User: The target is a BLUF domain-containing protein from Planctomycetia.

Target sequence: MYQRILYTSRATNQISLRNVYDIIHTAHSHNNTLGITGALLFMDGYFIQMLEGLPIAVQTRFARIQRDRRHYDINVRIDEQTTSLAFPLEFMALRAGAEIDPDVLREHRYEPGLPADRYDGEQIKSFMMSCFAEPVLA

Starting nanobody, numbered sequentially like the target: QVKLEESGGGLVQAGGSLRLSCAASGRTFSIDEMGWFRQTPGKERELVAAISMFDGRTHYADSVKGRFTISRDNAKSTVYLQMNSLKPEDTAVYYCAAKDILTGETYWGPGTQVTVSS

Predicted structure:
């Protein structure tokens, strides 16, 4: 039985895409040893992240994420138990808005920040999975 | 700013193997995916294989699954394409490509010819 947390948040205005890449690259090595999988989108100044793994590991990682001063307005959109992983082979896949297929954005009627009054958690999960369905080069 | 150089192409008999290499140089820190395309005269380039330089996730075209393997060496900023059980229809110019996460730009190598004789 795994736990899945999906959240959105706002990046501080000092965060650049290079900073995000460096942060996630470092966290990726730590996630590998903890058995945490998932994906991160950085788009329009927002983070959208899914974390999956054993409940203790996911809760510990999310507590650290909540204390990170490089983002704010953290909004949990999914918090559930699951027997299946959406990103079973990725210790944290990463994509930026420039790498997302415009057809995926249009199909999902993407709006920056995925406002809670227009998107439920399952819609965001579906959007994230579509964003990673094909390689960036495709 | 990013330069790609392919090597390992050539002539091989059907059923044989080749290993392509692509070395990236320059400002490579933001290259998040590299891969191989191939092109025959009069046709569009097609994606053959891709690998995330970030987490190692791979993707293959259906026509090469089980025969080709893409791999990476992040310390050398290099990707490899091991091509086994080659068929005449694999004959093409193979291009290395790299995607920059910061700009969204795709860089291309000059290409290397692979010819598979029957």
């Amino acid at each position: 039985m795994y736990q899945r947390i999906l959240y959105t948040s706002r990046a501080t205005n000092q965060i650049s895409l290079r900073n995000v890449y460096d942060i996630i690259h470092t966290a990726h090595s730590h996630n590998n040893t903890l058995g945490i999988t998932g994906a991160l989108l950085f788009m329009d100044g927002y983070f959208i992240q899914m974390l999956e793994g054993l409940p203790i590991a996911v809760q510990t990682r999310f507590a650290r994420i909540q204390r990170d001063r490089r983002h704010y307005d953290i909004n949990v959109r999914i918090d559930e138990q699951t027997t299946s992983l959406a990103f079973p082979l990725e210790f944290m896949a990463l994509r930026a808005g420039a790498e997302i297929d415009p057809d995926v954005l249009r199909e999902h009627r993407y709006e920056p920040g995925l406002p809670a009054d227009r998107y439920d958690g399952e819609q965001i999960k579906s959007f994230m999975m579509s964003c990673f369905a094909e390689p960036v080069l495709a | 700013q990013v330069k790609l150089e392919e090597s390992g192409g050539g002539l091989v008999q059907a059923g044989g193997s080749l290993r392509l290499s692509c070395a990236a140089s320059g400002r490579t820190f933001s290259i998040d995916e590299m891969g191989w395309f191939r092109q025959t005269p009069g046709k569009e380039r097609e994606l053959v294989a891709a690998i995330s330089m970030f987490d190692g996730r791979t993707h293959y075209a259906d026509s090469v699954k089980g025969r080709f393997t893409i791999s990476r060496d992040n310390a050398k900023s290099t990707v490899y394409l091991q091509m086994n059980s080659l068929k005449p229809e694999d004959t093409a110019v193979y291009y290395c490509a790299a995607k920059d996460i910061l700009t969204g730009e795709t860089y291309w190598g000059p290409g290397t010819q692979v010819t598979v004789s029957s």

Expert: All structures and outcomes here come from computational prediction, so real binding may differ.

User: The first variant makes M34→L in the nanobody's CDR1 and F54→T in CDR2. What happens?

Expert: M34 only grazes target L137, while F54 lies against target Y21, I24, H25, H28 and L94. The pair is predicted to be damaging, and the starting design remains the template. The variant cannot be placed reliably on the target. Threonine probably covers too little of that broad patch, though either change could be responsible.

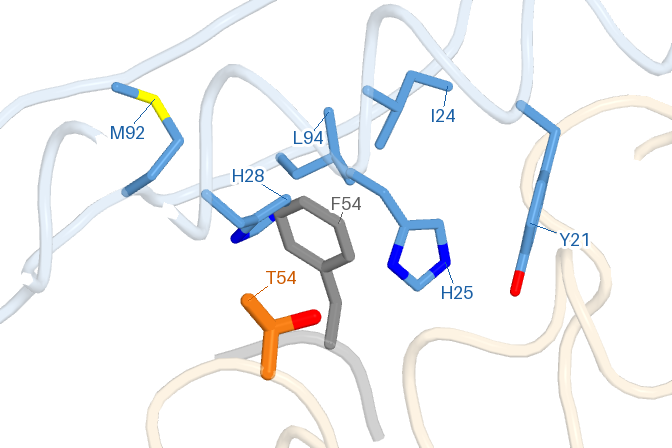
F54→T near target Y21, I24, H25, H28 and L94, with the old side chain gray, the new one orange and target residues blue. Dashes in these pictures mark polar contacts in a single prediction; the discussion ignores those that don't recur across predictions.

User: What about F29→S and D32→R in CDR1, with L102→V in CDR3?

Expert: F29 rests on target R18, D32 sits near the like-charged target E99, and L102 touches target L17 and R18. Computed binding goes down. No dependable binding position emerges. Arginine could complement E99, but shrinking both residues that touch R18 may cost more.

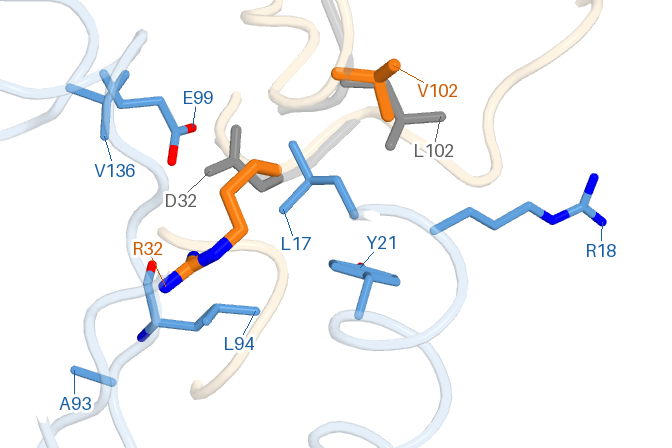
D32→R and L102→V with target L17, R18, Y21 and E99.

User: And K99→R alone, in CDR3?

Expert: The nanobody's K99 leans on target V136. This change is predicted to boost binding, so it enters the template. Arginine keeps the V136 contact, while target Y21 gains a hydrogen bond to the F29 backbone and a contact with L102. The gains lie elsewhere, suggesting that the loops settle slightly differently with the charge preserved.

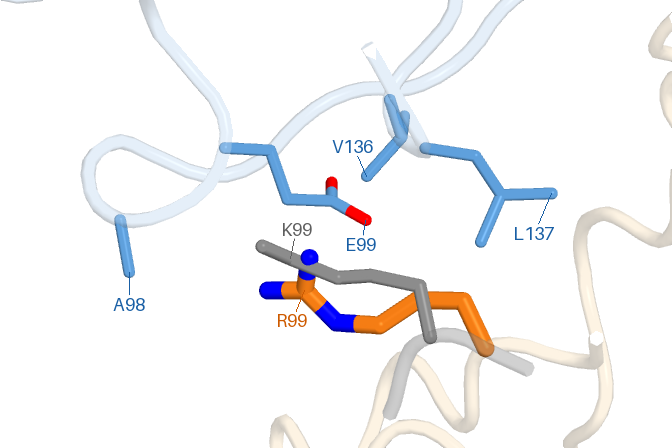
K99→R beside target E99, V136 and L137.

User: How do I31→A in CDR1 and F54→L fare?

Expert: I31 just brushes target Y21. F54 covers its five target residues and has a backbone-mediated hydrogen bond with H28. The variant is predicted to be very harmful. Its placement is uncertain. Leucine may fit the patch less well than a flat ring, or alanine may leave CDR1 poorly supported.

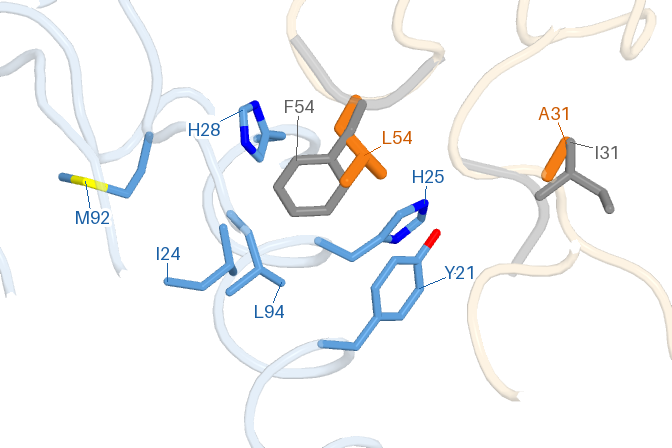
F54→L and I31→A with target Y21, I24, H25, H28 and L94.

User: Suppose we make D32→Q and, in CDR2, D55→F.

Expert: D32 is still close to target E99, and D55 now touches target L89. Computed binding drops sharply, with no trustworthy arrangement of the complex. Glutamine should ease the charge repulsion, so the bulky ring at 55 is a plausible culprit, but the two are not separated.

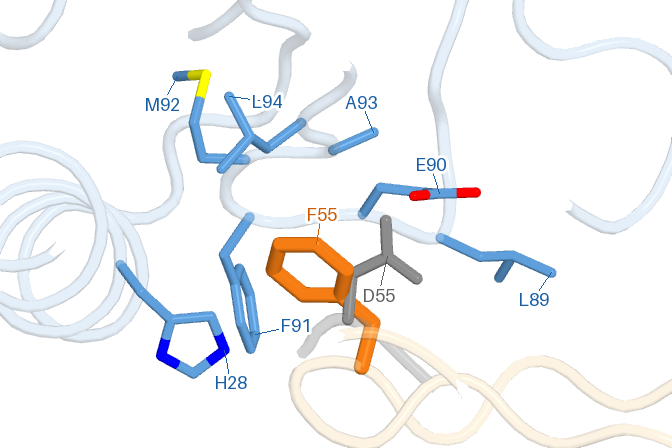
D55→F near target H28, L89, E90 and A93.

User: What do I31→F, D32→N and L102→V do together?

Expert: I31 has slight contact with target Y21, D32 neighbors target E99, and L102 reaches target L17, R18 and Y21. The combination is predicted to diminish binding, and the template stays. With no credible docking to inspect, I can only suggest that shortening residue 102 gives up useful contact.

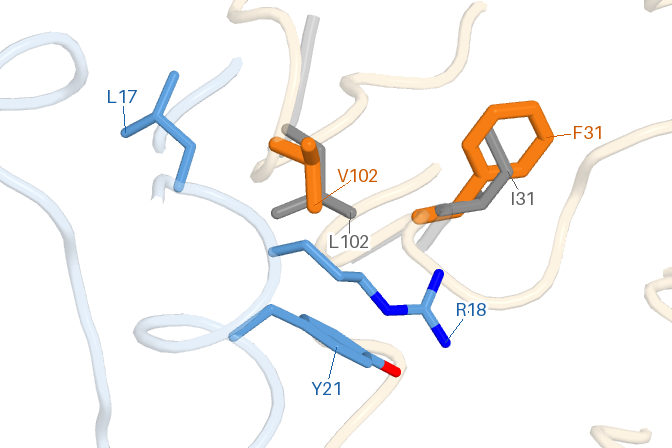
L102→V and I31→F near target L17, R18 and Y21.

User: How about F54→Y, with R99→I and I101→T in CDR3?

Expert: F54 occupies the patch around target I24 and H28, R99 touches target V136, and I101 sits against target Y21, L94 and E99. This is predicted to be severely damaging. The binding geometry is unresolved. Two hydrophobic contact residues gain hydroxyl groups and a positive charge disappears, any of which might matter.

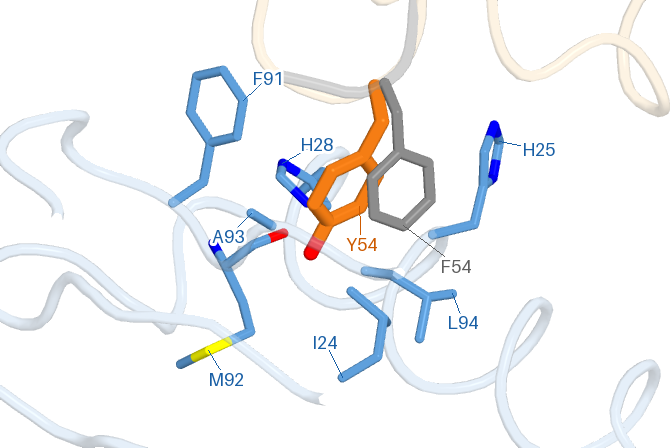
F54→Y among target I24, H25, H28, M92 and L94.

User: What does I101→F do alone?

Expert: It replaces the isoleucine lodged against target Y21, L94 and E99. Computed binding falls steeply, and the nanobody finds no convincing position. Since both residues are hydrophobic, shape is the likely issue: the ring may be too large for this space.

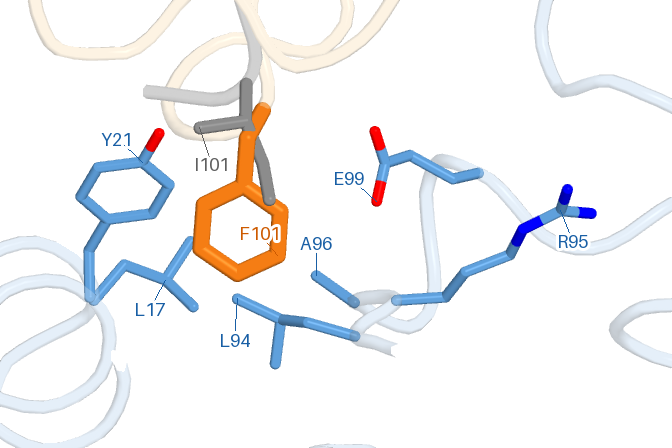
I101→F surrounded by target L17, Y21, L94, A96 and E99.

User: And F29→Y with G35→R, both in CDR1?

Expert: F29 now contacts target Y21 and H25, with its backbone hydrogen-bonded to Y21. G35 scarcely meets target L137. Together the changes are predicted to diminish binding greatly. No reliable complex results. Arginine may not fit where there was no side chain, though the tyrosine could also contribute.

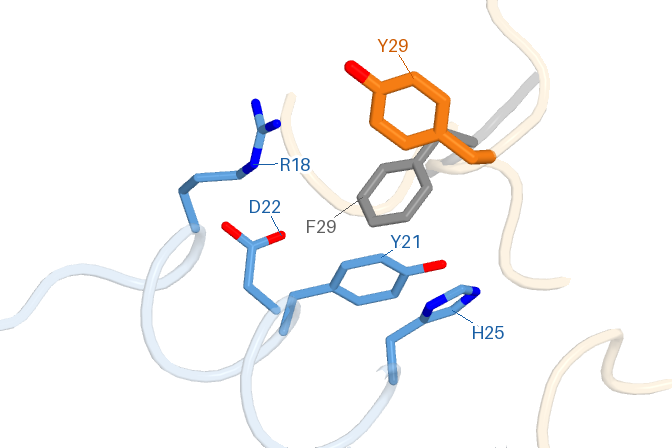
F29→Y near target R18, Y21, D22 and H25.

User: What is the effect of I31→F by itself?

Expert: I31 makes only glancing contact with target Y21. The change is predicted to be highly damaging, leaving the placement uncertain. So slight a contact does not explain this, but the ring might disturb the shape of CDR1 in this template.

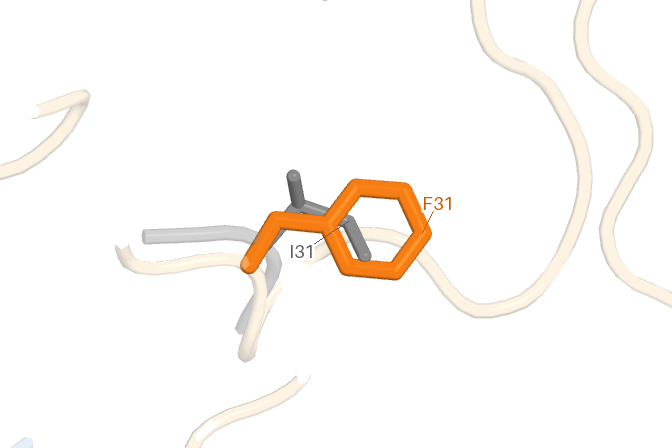
I31→F, with no target residue close enough to be drawn.

User: And L102→V by itself?

Expert: L102 spans target L17, R18 and Y21. Computed binding goes down a long way, again without a settled position. Valine is shorter and branches nearer the backbone, so it may not bridge those residues in this template.

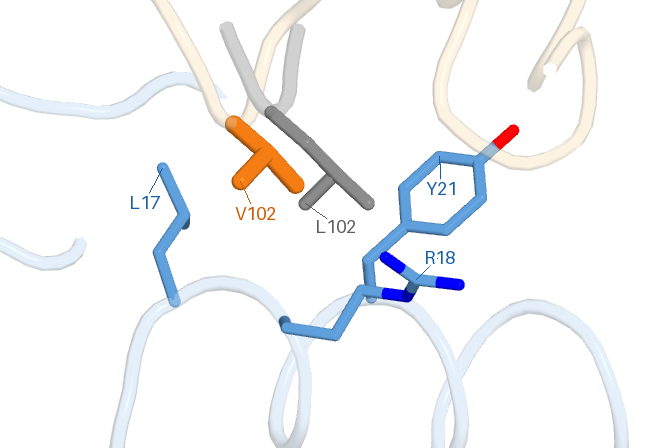
L102→V beside target L17, R18 and Y21.

User: What comes of F29→L with D55→E?

Expert: F29 has its backbone hydrogen bond to target Y21 and touches Y21 and H25, while D55 touches target L89. The pair is predicted to be advantageous, and both join R99 in the template.

L29 keeps only the hydrogen bond, and E55 lies against target E90 and A93. Nanobody framework residue R72 gains a salt bridge to E90, and R99 meets target E99, while F54 and L102 lose contact with Y21. The nanobody seems to shift toward the E90 loop, perhaps helped by glutamate's longer reach, but neither change is isolated.

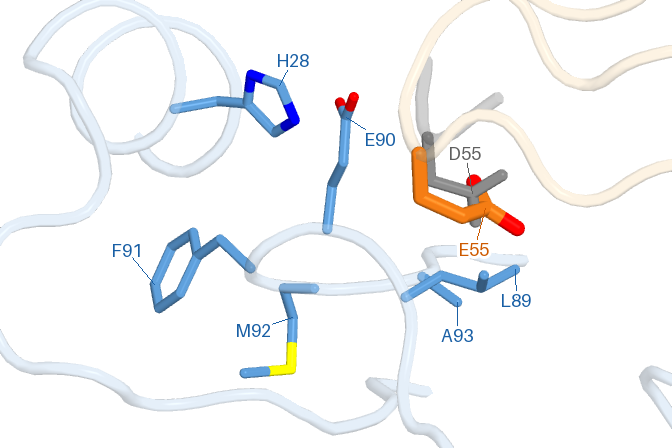
D55→E near target L89, E90 and A93.

User: How does L29→I with F54→M compare?

Expert: L29 hydrogen-bonds through its backbone to target Y21, and F54 now contacts target I24, H25, H28 and M92. The changes are predicted to be tolerated, with about the same computed binding, so the template is kept.

I29 retains the hydrogen bond, and M54 covers target Y21, I24, H25 and H28, suggesting that flexible methionine can stand in for the ring. E55 gains hydrogen bonds to target H28 and the F91 backbone, but sits near the like-charged E90. The R72 salt bridge is lost, as are contacts from nanobody L47 to target P135 and R57 to target L89. Gains and losses seem to cancel.

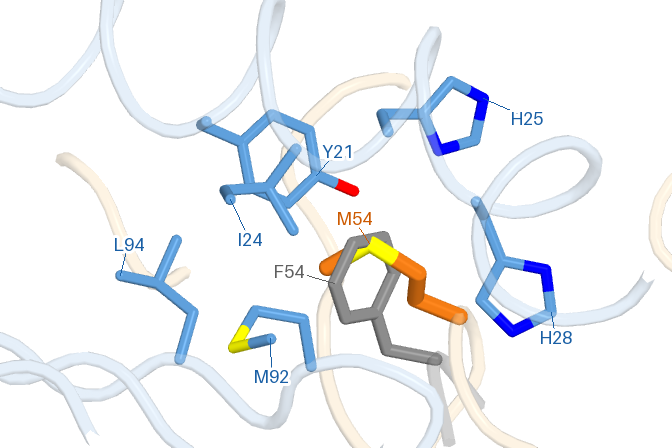
F54→M against target Y21, I24, H25 and H28.

User: What do I31→F, D32→N and L102→V do on this template?

Expert: Here I31 has no consistent target contact, D32 remains near target E99, and L102 touches target L17 and R18. The trio is predicted to boost binding greatly, and all three are carried forward.

N32 hydrogen-bonds to E99, replacing a likely repulsion. F31 skims target Y21, and V102 keeps only R18. Nanobody S30 gains a hydrogen bond to R18, and both S30 and F54 now touch Y21. The L29 hydrogen bond is lost, along with contacts from A50 to target P135 and R99 to target E99.

These same changes were predicted to be harmful before L29 and E55 were present, so that pair apparently lets the loops accommodate them. No single change can take the credit.

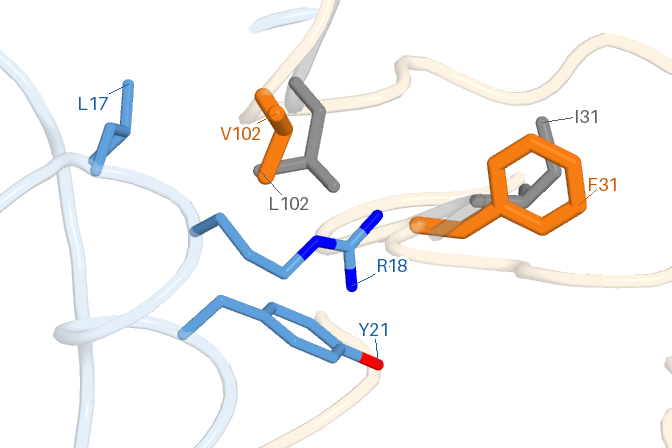
L102→V and I31→F with target L17, R18 and Y21.

User: What about S30→G with F31→L in CDR1?

Expert: S30 hydrogen-bonds to target R18 and rests on target Y21, which F31 lightly touches. Computed binding declines markedly, and the template stands.

Neither new residue holds a lasting target contact. Nanobody E33 loses its salt bridge to target R95. E55 loses its contact with target L89 and its backbone hydrogen bond with E90, and sits near E90's negative charge, although R57 gains a salt bridge there. Removing the serine hydroxyl and loosening the loop may unsettle the wider interface, though leucine could share the blame.

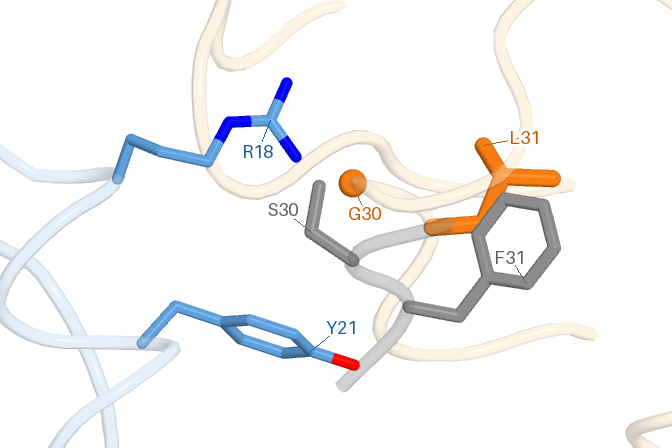
S30→G and F31→L near target R18 and Y21.

User: Which design is best overall, and what does this target want?

Expert: The best carries F29→L, I31→F, D32→N, D55→E, K99→R and L102→V. It is predicted to bind far better than the start, with a confidently modelled interface.

Final sequence: QVKLEESGGGLVQAGGSLRLSCAASGRTLSFNEMGWFRQTPGKERELVAAISMFEGRTHYADSVKGRFTISRDNAKSTVYLQMNSLKPEDTAVYYCAARDIVTGETYWGPGTQVTVSS

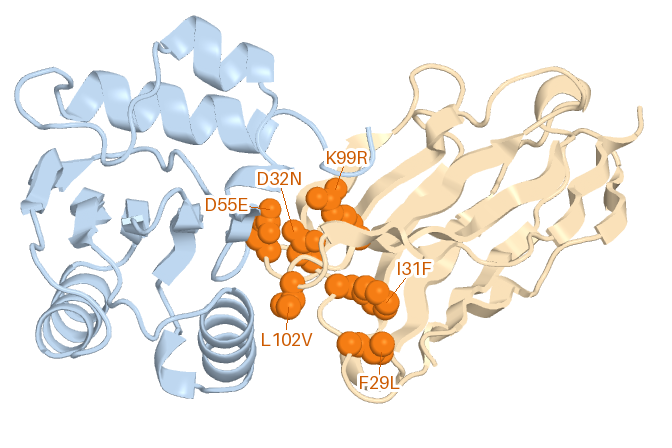
The whole final complex, with the target pale blue, the nanobody pale orange and side chains that differ from the start as orange spheres.

The predictions favor two hydrophobic anchors on the nanobody. Position 54 suits phenylalanine, or possibly methionine, against the target helix bearing Y21, I24, H25 and H28. Position 101 suits isoleucine between target Y21 and the L94 to A96 strand. The target's tail, P135 to A138, is held by nanobody E33, F37, L47, H59, A97 and R99. E33 also hydrogen-bonds to the tail's backbone and pairs with target R95, and arginine is favored over lysine at 99.

Around these anchors, the predictions favor polar partners: serine at 30 for target R18, neutral asparagine at 32 for target E99, and glutamate at 55 along the target's E90 loop, with R72 supplying the opposite charge to E90.

They disfavor phenylalanine at 101 and, less certainly because other changes came along, threonine, leucine or tyrosine at 54, bulk at 35, a ring at 55 and glycine at 30. F31 and V102 are favored only in company with L29, N32 and E55, and each is predicted to be harmful when added alone to the earlier template.